# Nanobody substitutions against a Clostridium sardiniense Fur family transcriptional regulator

Target sequence: MDIEKILKDKNMKITKARMKILMILINEKEGMTAEELFDICRDENININLSTVYRTLDSFCDNNIIDKYLLEDGVSSYKLHSESHKHLLECDICHKEVEMPCPIGQIEELIKRQTGFTLTEHNIEIKGICEACKKTSQK

Starting nanobody, numbered sequentially: QVQLQESGGGLVQAGGSLRLSCAASGSTISLASMTWYRQAPGKQREWVATMRTNGRLKYASSVEGRFTLSRDNAKNTVYLQMNSLKPEDTAVYYCNLWINLKDYWGQGTQVTVSS

In silico complex, binder last:
């Protein structure tokens, strides 16, 4: 994962706070709260205050870099947008492969809310027909 | 290339202890999320314990108070100390590393607890 490319592709200025917060989030499967991110930065002697963490997270949400979701206790947690880890789709007709964002974060929250289960593993296999082949078939 | 090497499994009597090790290469574990899973014969793989990137430890209720995670950053190794072992703890134990949005798995180490 190239963190600088993520920021550059969104026309965002590269700053110490943005780089550090993204580095933490790409290595954290469960996501993190703003306070957890702040505590890591403070423990590493990175001069970033909590208000800067919140502004950074808000900017990342606005640019679809991360997703925000509520924990059971009402505290917000932040996780890299599912486009940042991907699965391959293969067209049944032309065999073109396309990367898709992993939907697992939303699925995990739904499952936990409805059943109380914490997922330990997922395996998503998706097959379909690409838009080009679909249009050709209709014409 | 990230690789995980598990060790420390074996046969032990109920009430005994084992320490599992998961040594990583090709990556720095202090920047990653590390998880132990186990799979008993005929059962689904089950979550055991997680060390989050901030060092916070989480345990399954079935092992809390008996199992302890720790790490040695100099050796790039995570440990699972398993105390007060029960026959129900018999399983193949797998370590998992989540880094840069990818899962990495060890080969598994057998733990057998006899009564």
């Amino acid at each position: 994962m190239d963190i600088e490319k993520i920021l550059k592709d969104k026309n965002m200025k590269i700053t110490k706070a943005r780089m550090k917060i993204l580095m933490i989030l790409i290595n954290e499967k469960e996501g993190m709260t703003a306070e957890e991110l702040f505590d890591i930065c403070r423990d590493e002697n990175i001069n970033i205050n909590l208000s800067t963490v919140y502004r950074t997270l808000d900017s990342f949400c606005d640019n679809n870099i991360i997703d925000k979701y509520l924990l059971e206790d009402g505290v917000s947690s932040y996780k890299l947008h599912s486009e940042s880890h991907k699965h391959l789709l293969e067209c049944d007709i032309c065999h073109k492969e396309v990367e898709m964002p992993c939907p697992i974060g939303q699925i995990e929250e739904l499952i936990k809310r409805q059943t109380g289960f914490t997922l330990t593993e997922h395996n998503i296999e998706i097959k379909g027909i690409c838009e080009a082949c679909k249009k050709t078939s209709q014409k | 290339q990230v690789q995980l090497q598990e060790s420390g499994g074996g046969l032990v009597q109920a009430g005994g202890s084992l320490r599992l090790s998961c040594a990583a290469s090709g990556s720095t574990i202090s920047l990653a999320s590390m998880t132990w899973y186990r799979q008993a014969p005929g059962k689904q793989r089950e979550w055991v314990a997680t060390m989050r990137t901030n060092g916070r430890l989480k345990y399954a209720s079935s092992v809390e108070g008996r199992f302890t995670l720790s790490r040695d950053n100099a050796k790039n190794t995570v440990y699972l100390q398993m105390n007060s072992l029960k026959p129900e703890d018999t399983a193949v134990y797998y370590c998992n590393l989540w880094i840069n949005l990818k899962d990495y798995w060890g080969q598994g180490t057998q733990v057998t607890v006899s009564s």

All structures and binding effects here are computed predictions, not measurements.

## Variant 1

The binder's Leu101, in CDR3, packs against target Met1, Ile26 and Leu80, and forms a backbone hydrogen bond with Ile26. What does Leu101 to Gln do?

Result: The substitution is predicted to be harmless, and the starting design remains the current lead. Gln trades packing on Ile26 for another hydrogen bond to its backbone, which may even out.

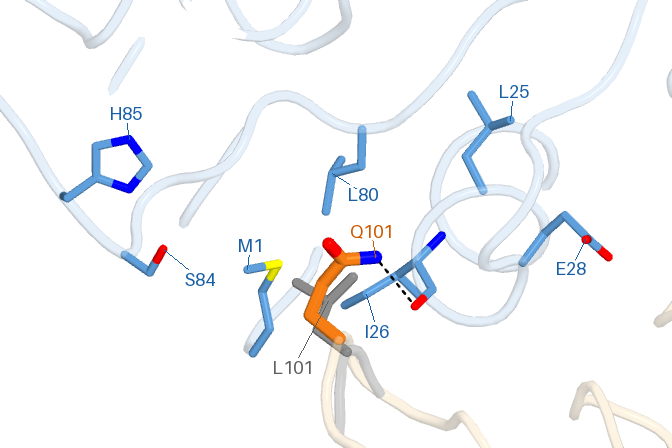
Leu101 to Gln near target Met1, Ile26 and Leu80, with the old side chain gray, the new one orange and target residues blue. Dashes in these pictures mark polar contacts in a single prediction; the description keeps to bonds found in a majority of the models.

## Variant 2

In CDR2, Arg52 forms salt bridges with target Glu28, Glu30 and Glu36, while Asn54 rests against Met32 and Ile40. How does Arg52 to Phe with Asn54 to Asp fare?

Result: Predicted affinity is lower, and no reliable pose emerges. Removing a positive charge and adding a negative one probably suits this acidic patch poorly.

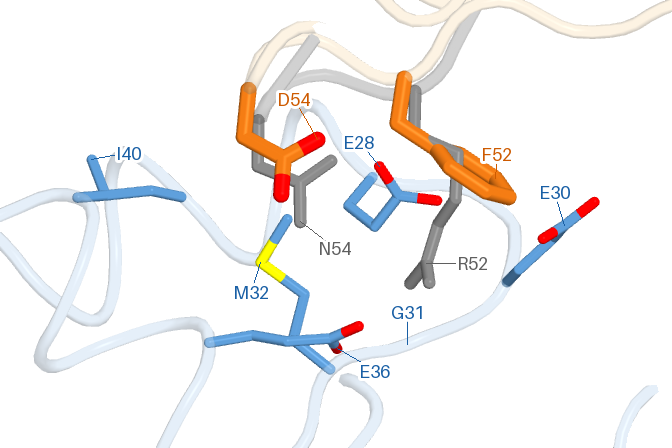
Arg52 to Phe and Asn54 to Asp, overlaid on the earlier pose near target Glu28, Glu30 and Glu36.

## Variant 3

Like Arg52, the binder's Arg56 pairs with target Glu36. What follows from Arg52 to Gly plus Arg56 to Glu?

Result: The variant underperforms in silico and cannot be placed confidently. Both partners for Glu36 are gone, and the new glutamate may repel it.

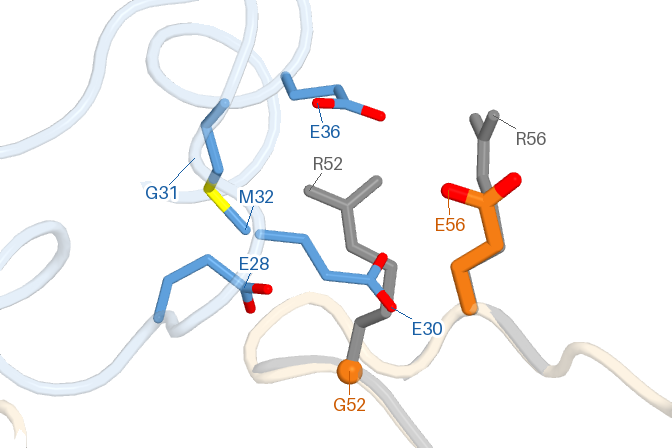
Arg52 to Gly and Arg56 to Glu, overlaid on the earlier pose near target Glu30 and Glu36.

## Variant 4

The binder's Thr53 lies against target Asn27 and Glu28, hydrogen-bonding to Glu28 through both side chain and backbone. What about Thr53 to Ile?

Result: This is predicted to be helpful and becomes the current lead. Ile keeps the backbone bond and reaches target Ile24 and Met32. The added hydrophobic contact apparently outweighs the lost hydroxyl bond.

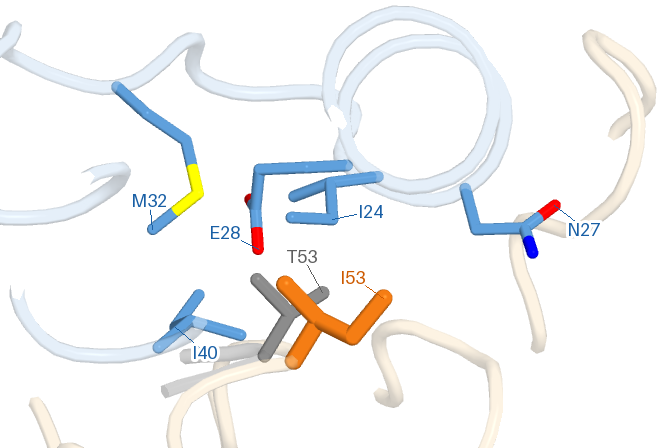
Thr53 to Ile beside target Ile24, Asn27, Glu28 and Met32.

## Variant 5

Ile53 and Asn54 both touch target Met32, with Ile53 also on Ile24 and Asn54 on Ile40. How do Ile53 to Leu and Asn54 to Ile compare?

Result: Together they are predicted to be harmful. Both reach Ile40, but the pose shifts, Leu53 leaves target Asn27 and Met32, and the binder's Arg56 loses its salt bridge to Glu36. The new shapes may displace the loop.

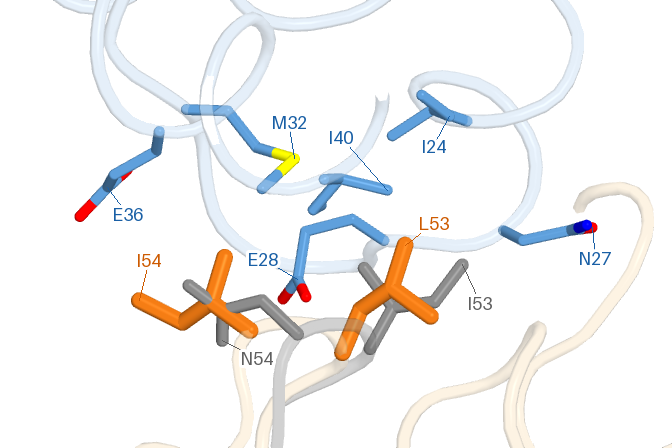
Ile53 to Leu and Asn54 to Ile near target Ile24, Met32, Glu36 and Ile40.

## Variant 6

Trp98, in CDR3, lies along target Asn27, Glu28 and Lys29. What is the effect of Trp98 to Tyr?

Result: Predicted affinity is about the same, so the current lead stays. Tyr covers the same three residues, suggesting that either aromatic ring serves.

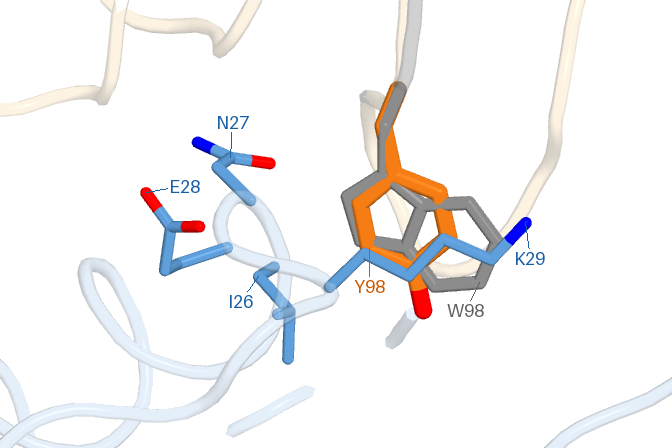
Trp98 to Tyr beside target Asn27, Glu28 and Lys29.

## Variant 7

Besides its three salt bridges, Arg52 hydrogen-bonds to the backbone of target Gly31. What if Arg52 to Lys accompanies Trp98 to Tyr?

Result: The pair is predicted to be harmless but is not adopted. Lys keeps the Gly31 bond and only the Glu36 salt bridge, so the other two seem dispensable. Tyr98 makes the same contacts as Trp.

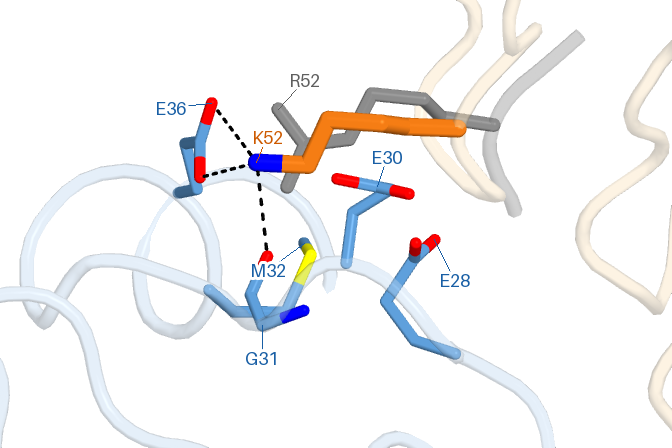
Arg52 to Lys among target Glu28, Glu30, Gly31 and Glu36.

## Variant 8

Ser33, in CDR1, bonds backbone to backbone with target Asn27. Asn100, in CDR3, hydrogen-bonds with target Met1, Ile26 and Asn27. How does Ser33 to Leu with Asn100 to Asp fare?

Result: Predicted affinity is far lower, with no dependable pose. Leu may crowd the close backbone approach, or Asp, lacking a side-chain donor, may lose the Met1 bond.

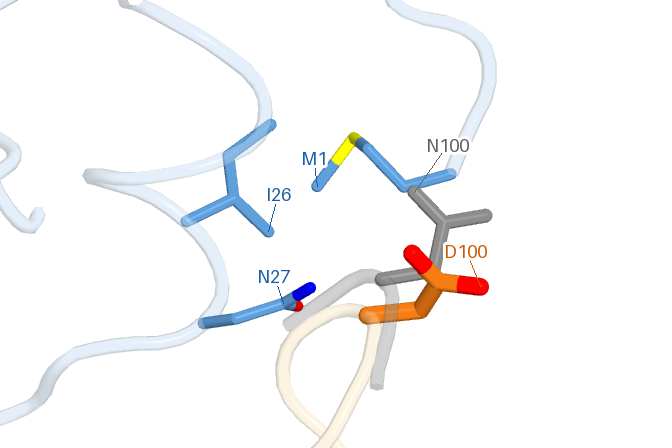
Asn100 to Asp near target Met1, Ile26 and Asn27.

## Variant 9

The binder's Ala32 only grazes target Asn27, while Arg52 sits among the three glutamates. What do Ala32 to His and Arg52 to Lys do?

Result: The variant outperforms in silico and becomes the current lead. His32 packs against Asn27 and hydrogen-bonds to it, Lys52 holds Gly31 and Glu36, and the binder's Tyr37 gains a bond to target Lys29. Lys52 brought no gain in variant 7, so His32 is the likelier contributor, though it is not tested alone.

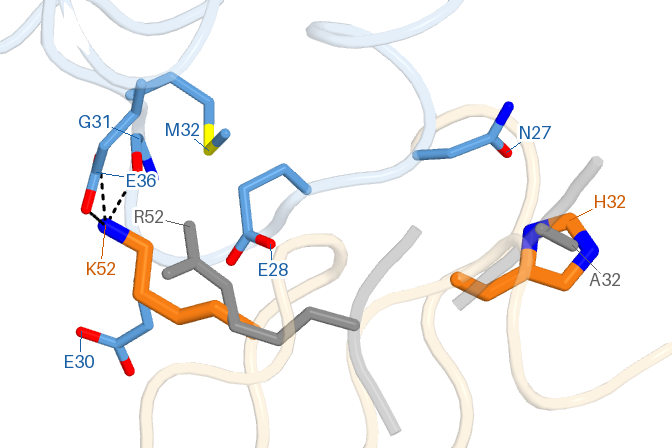
Ala32 to His and Arg52 to Lys near target Asn27, Gly31 and Glu36.

## Variant 10

Asn54 now hydrogen-bonds to target Glu36 while touching Met32 and Ile40. In CDR3, Asp103 pairs with target Lys29. What comes of Asn54 to Leu plus Asp103 to Ser?

Result: The combination is predicted to be very harmful, and its pose is uncertain. Leu cannot make the hydrogen bond, nor Ser the salt bridge, and either loss could matter.

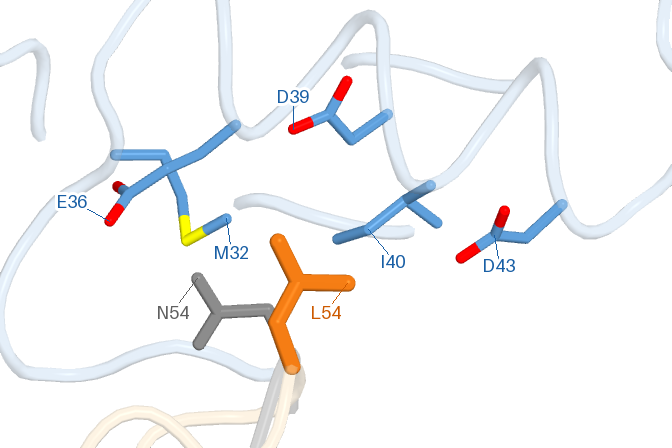
Asn54 to Leu near target Met32, Glu36 and Ile40.

## Variant 11

Ser33 now touches target Glu28 and Lys29 as well as bonding with Asn27, and Ile53 lies against Asn27 and Glu28. What about Ser33 to Arg with Ile53 to Leu?

Result: This variant underperforms badly in silico, yielding no trustworthy pose. Arg may be too large for the site despite the nearby glutamates, though Leu53 could also contribute.

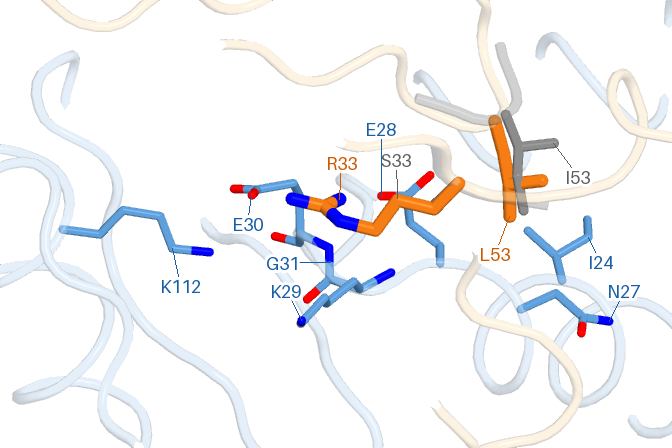
Ser33 to Arg and Ile53 to Leu, overlaid on the earlier pose near target Asn27, Glu28 and Lys29.

## Variant 12

Asn54 contacts target Met32, Glu36 and Ile40, and Trp98 covers Asn27 through Lys29. How do Asn54 to Ser and Trp98 to Tyr compare?

Result: Predicted affinity is higher, and both enter the current lead. Ser54 leaves Met32 and Ile40 but keeps the Glu36 bond, and the binder's Arg56 now packs against Glu36. Tyr98 adds contact with target Ile26. Tyr made no difference earlier, hinting that the smaller polar residue at 54 helps.

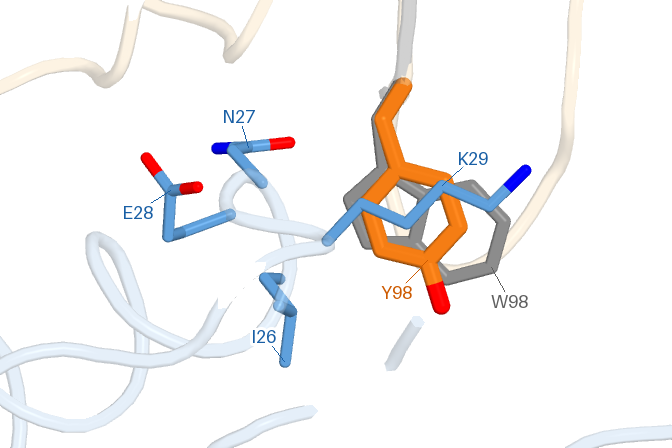
Trp98 to Tyr beside target Ile26, Asn27, Glu28 and Lys29.

## Variant 13

Ile99 hardly reaches target Ile26 and Asn27, whereas Leu101 contacts Met1, Ile26 and Leu80. What follows from Ile99 to Lys with Leu101 to Ile?

Result: The pair is predicted to be helpful and joins the current lead. Lys99 stays peripheral, and Ile101 keeps only its packing and backbone bond with Ile26. The binder's Lys58 gains packing on target Glu30, while His32 loses its Asn27 hydrogen bond. These contacts do not clearly explain the gain.

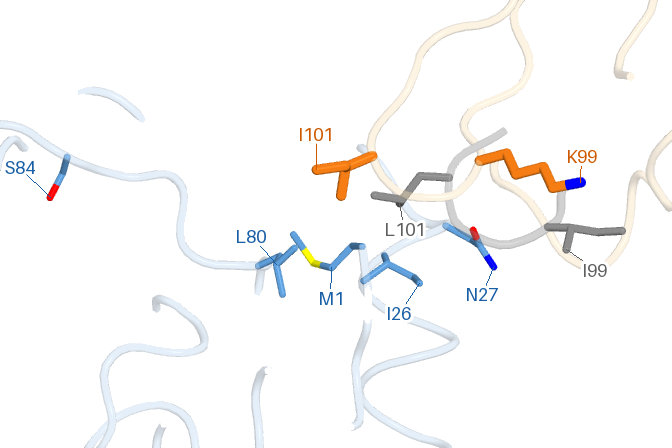
Ile99 to Lys and Leu101 to Ile near target Met1, Ile26, Asn27 and Leu80.

## Variant 14

Ser54 hydrogen-bonds to target Glu36, and Asp103 pairs with target Lys29. What do Ser54 to Val and Asp103 to Glu do?

Result: They underperform in silico. Glu103 preserves the salt bridge, while Val54 adds packing on Met32 and Ile40 but loses the Glu36 bond. The binder's Thr50 and Ile53 also lose contacts with target Glu30 and Ile24, respectively. Val is the likelier cause, in line with the other hydrophobic substitutions at 54.

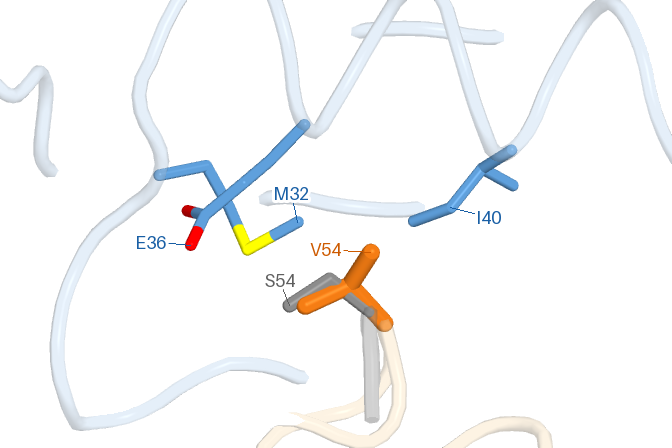
Ser54 to Val near target Met32, Glu36 and Ile40.

## Variant 15

Ser33 hydrogen-bonds to the backbone of target Asn27 and Lys29, and Ile53 packs against Ile24, Asn27 and Glu28. How does Ser33 to Asp with Ile53 to Asn fare?

Result: Predicted affinity is much lower, and no pose is convincing. Asp would bring extra bulk and negative charge beside Glu28, while Asn would likely weaken the hydrophobic contact with Ile24.

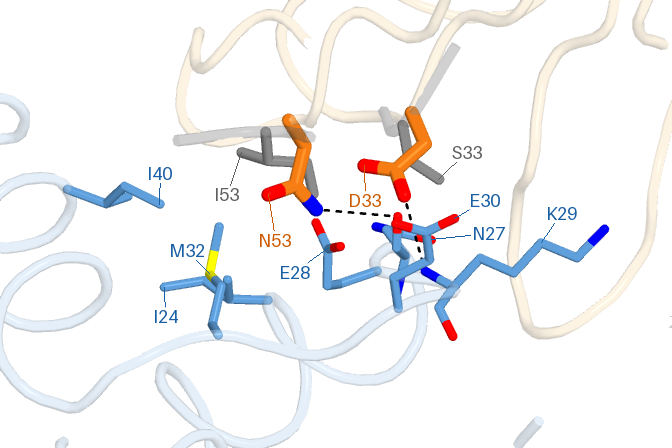
Ser33 to Asp and Ile53 to Asn near target Ile24, Asn27, Glu28 and Lys29.

## Variant 16

The binder's Lys99 just brushes target Ile26 and Asn27. What is the effect of Lys99 to Gln?

Result: It is predicted to be harmless, and the current lead stays. Gln is equally peripheral, so a charge here seems unnecessary. The binder's Arg56 loses its salt bridge to target Glu36 without evident cost.

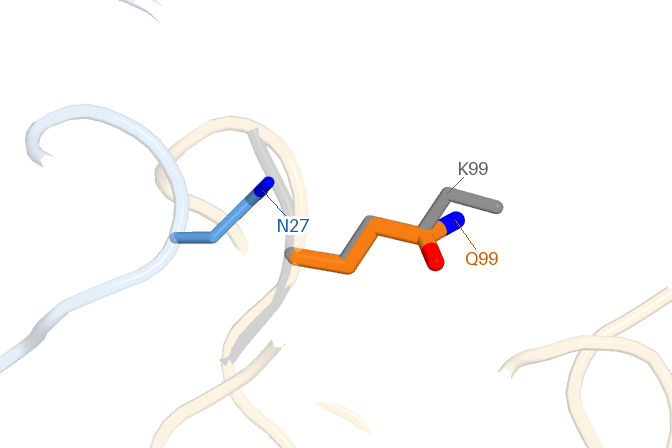
Lys99 to Gln near target Asn27.

## The final design and what the target favors

Variant 13 is the best overall, with a confidently modelled interface and much higher predicted affinity than the start. It carries His32, Lys52, Ile53, Ser54, Tyr98, Lys99 and Ile101.

Final sequence: QVQLQESGGGLVQAGGSLRLSCAASGSTISLHSMTWYRQAPGKQREWVATMKISGRLKYASSVEGRFTLSRDNAKNTVYLQMNSLKPEDTAVYYCNLYKNIKDYWGQGTQVTVSS

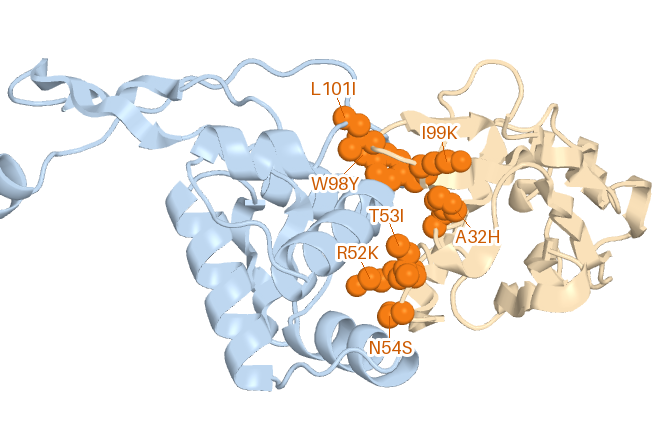
The final complex, with the target pale blue, the binder pale orange and the changed side chains as orange spheres.

The predictions favor a binder that grips the target from Ile26 through Gly31, where a helix runs into a loop. Binder positions 33, 53, 100 and 101 anchor this stretch through backbone hydrogen bonds. The preferred side chains are small Ser at 33, hydrophobic Ile at 53 against target Ile24, and Asn at 100 to bond with target Met1. His32 against target Asn27 and Trp or Tyr at 98 add packing, while 99 and 101 tolerate some variety.

Target Glu28, Glu30 and Glu36 appear to favor positive charge in CDR2: Lys or Arg at 52, supported by Arg56 and Lys58. A small polar residue at binder position 54 suits Glu36, and an acid at 103 complements target Lys29.

The predictions argue against larger residues at 33, hydrophobic ones at 54, and acids or lost positive charge facing the glutamates. These warnings all rest on paired substitutions, so each residue's share remains uncertain.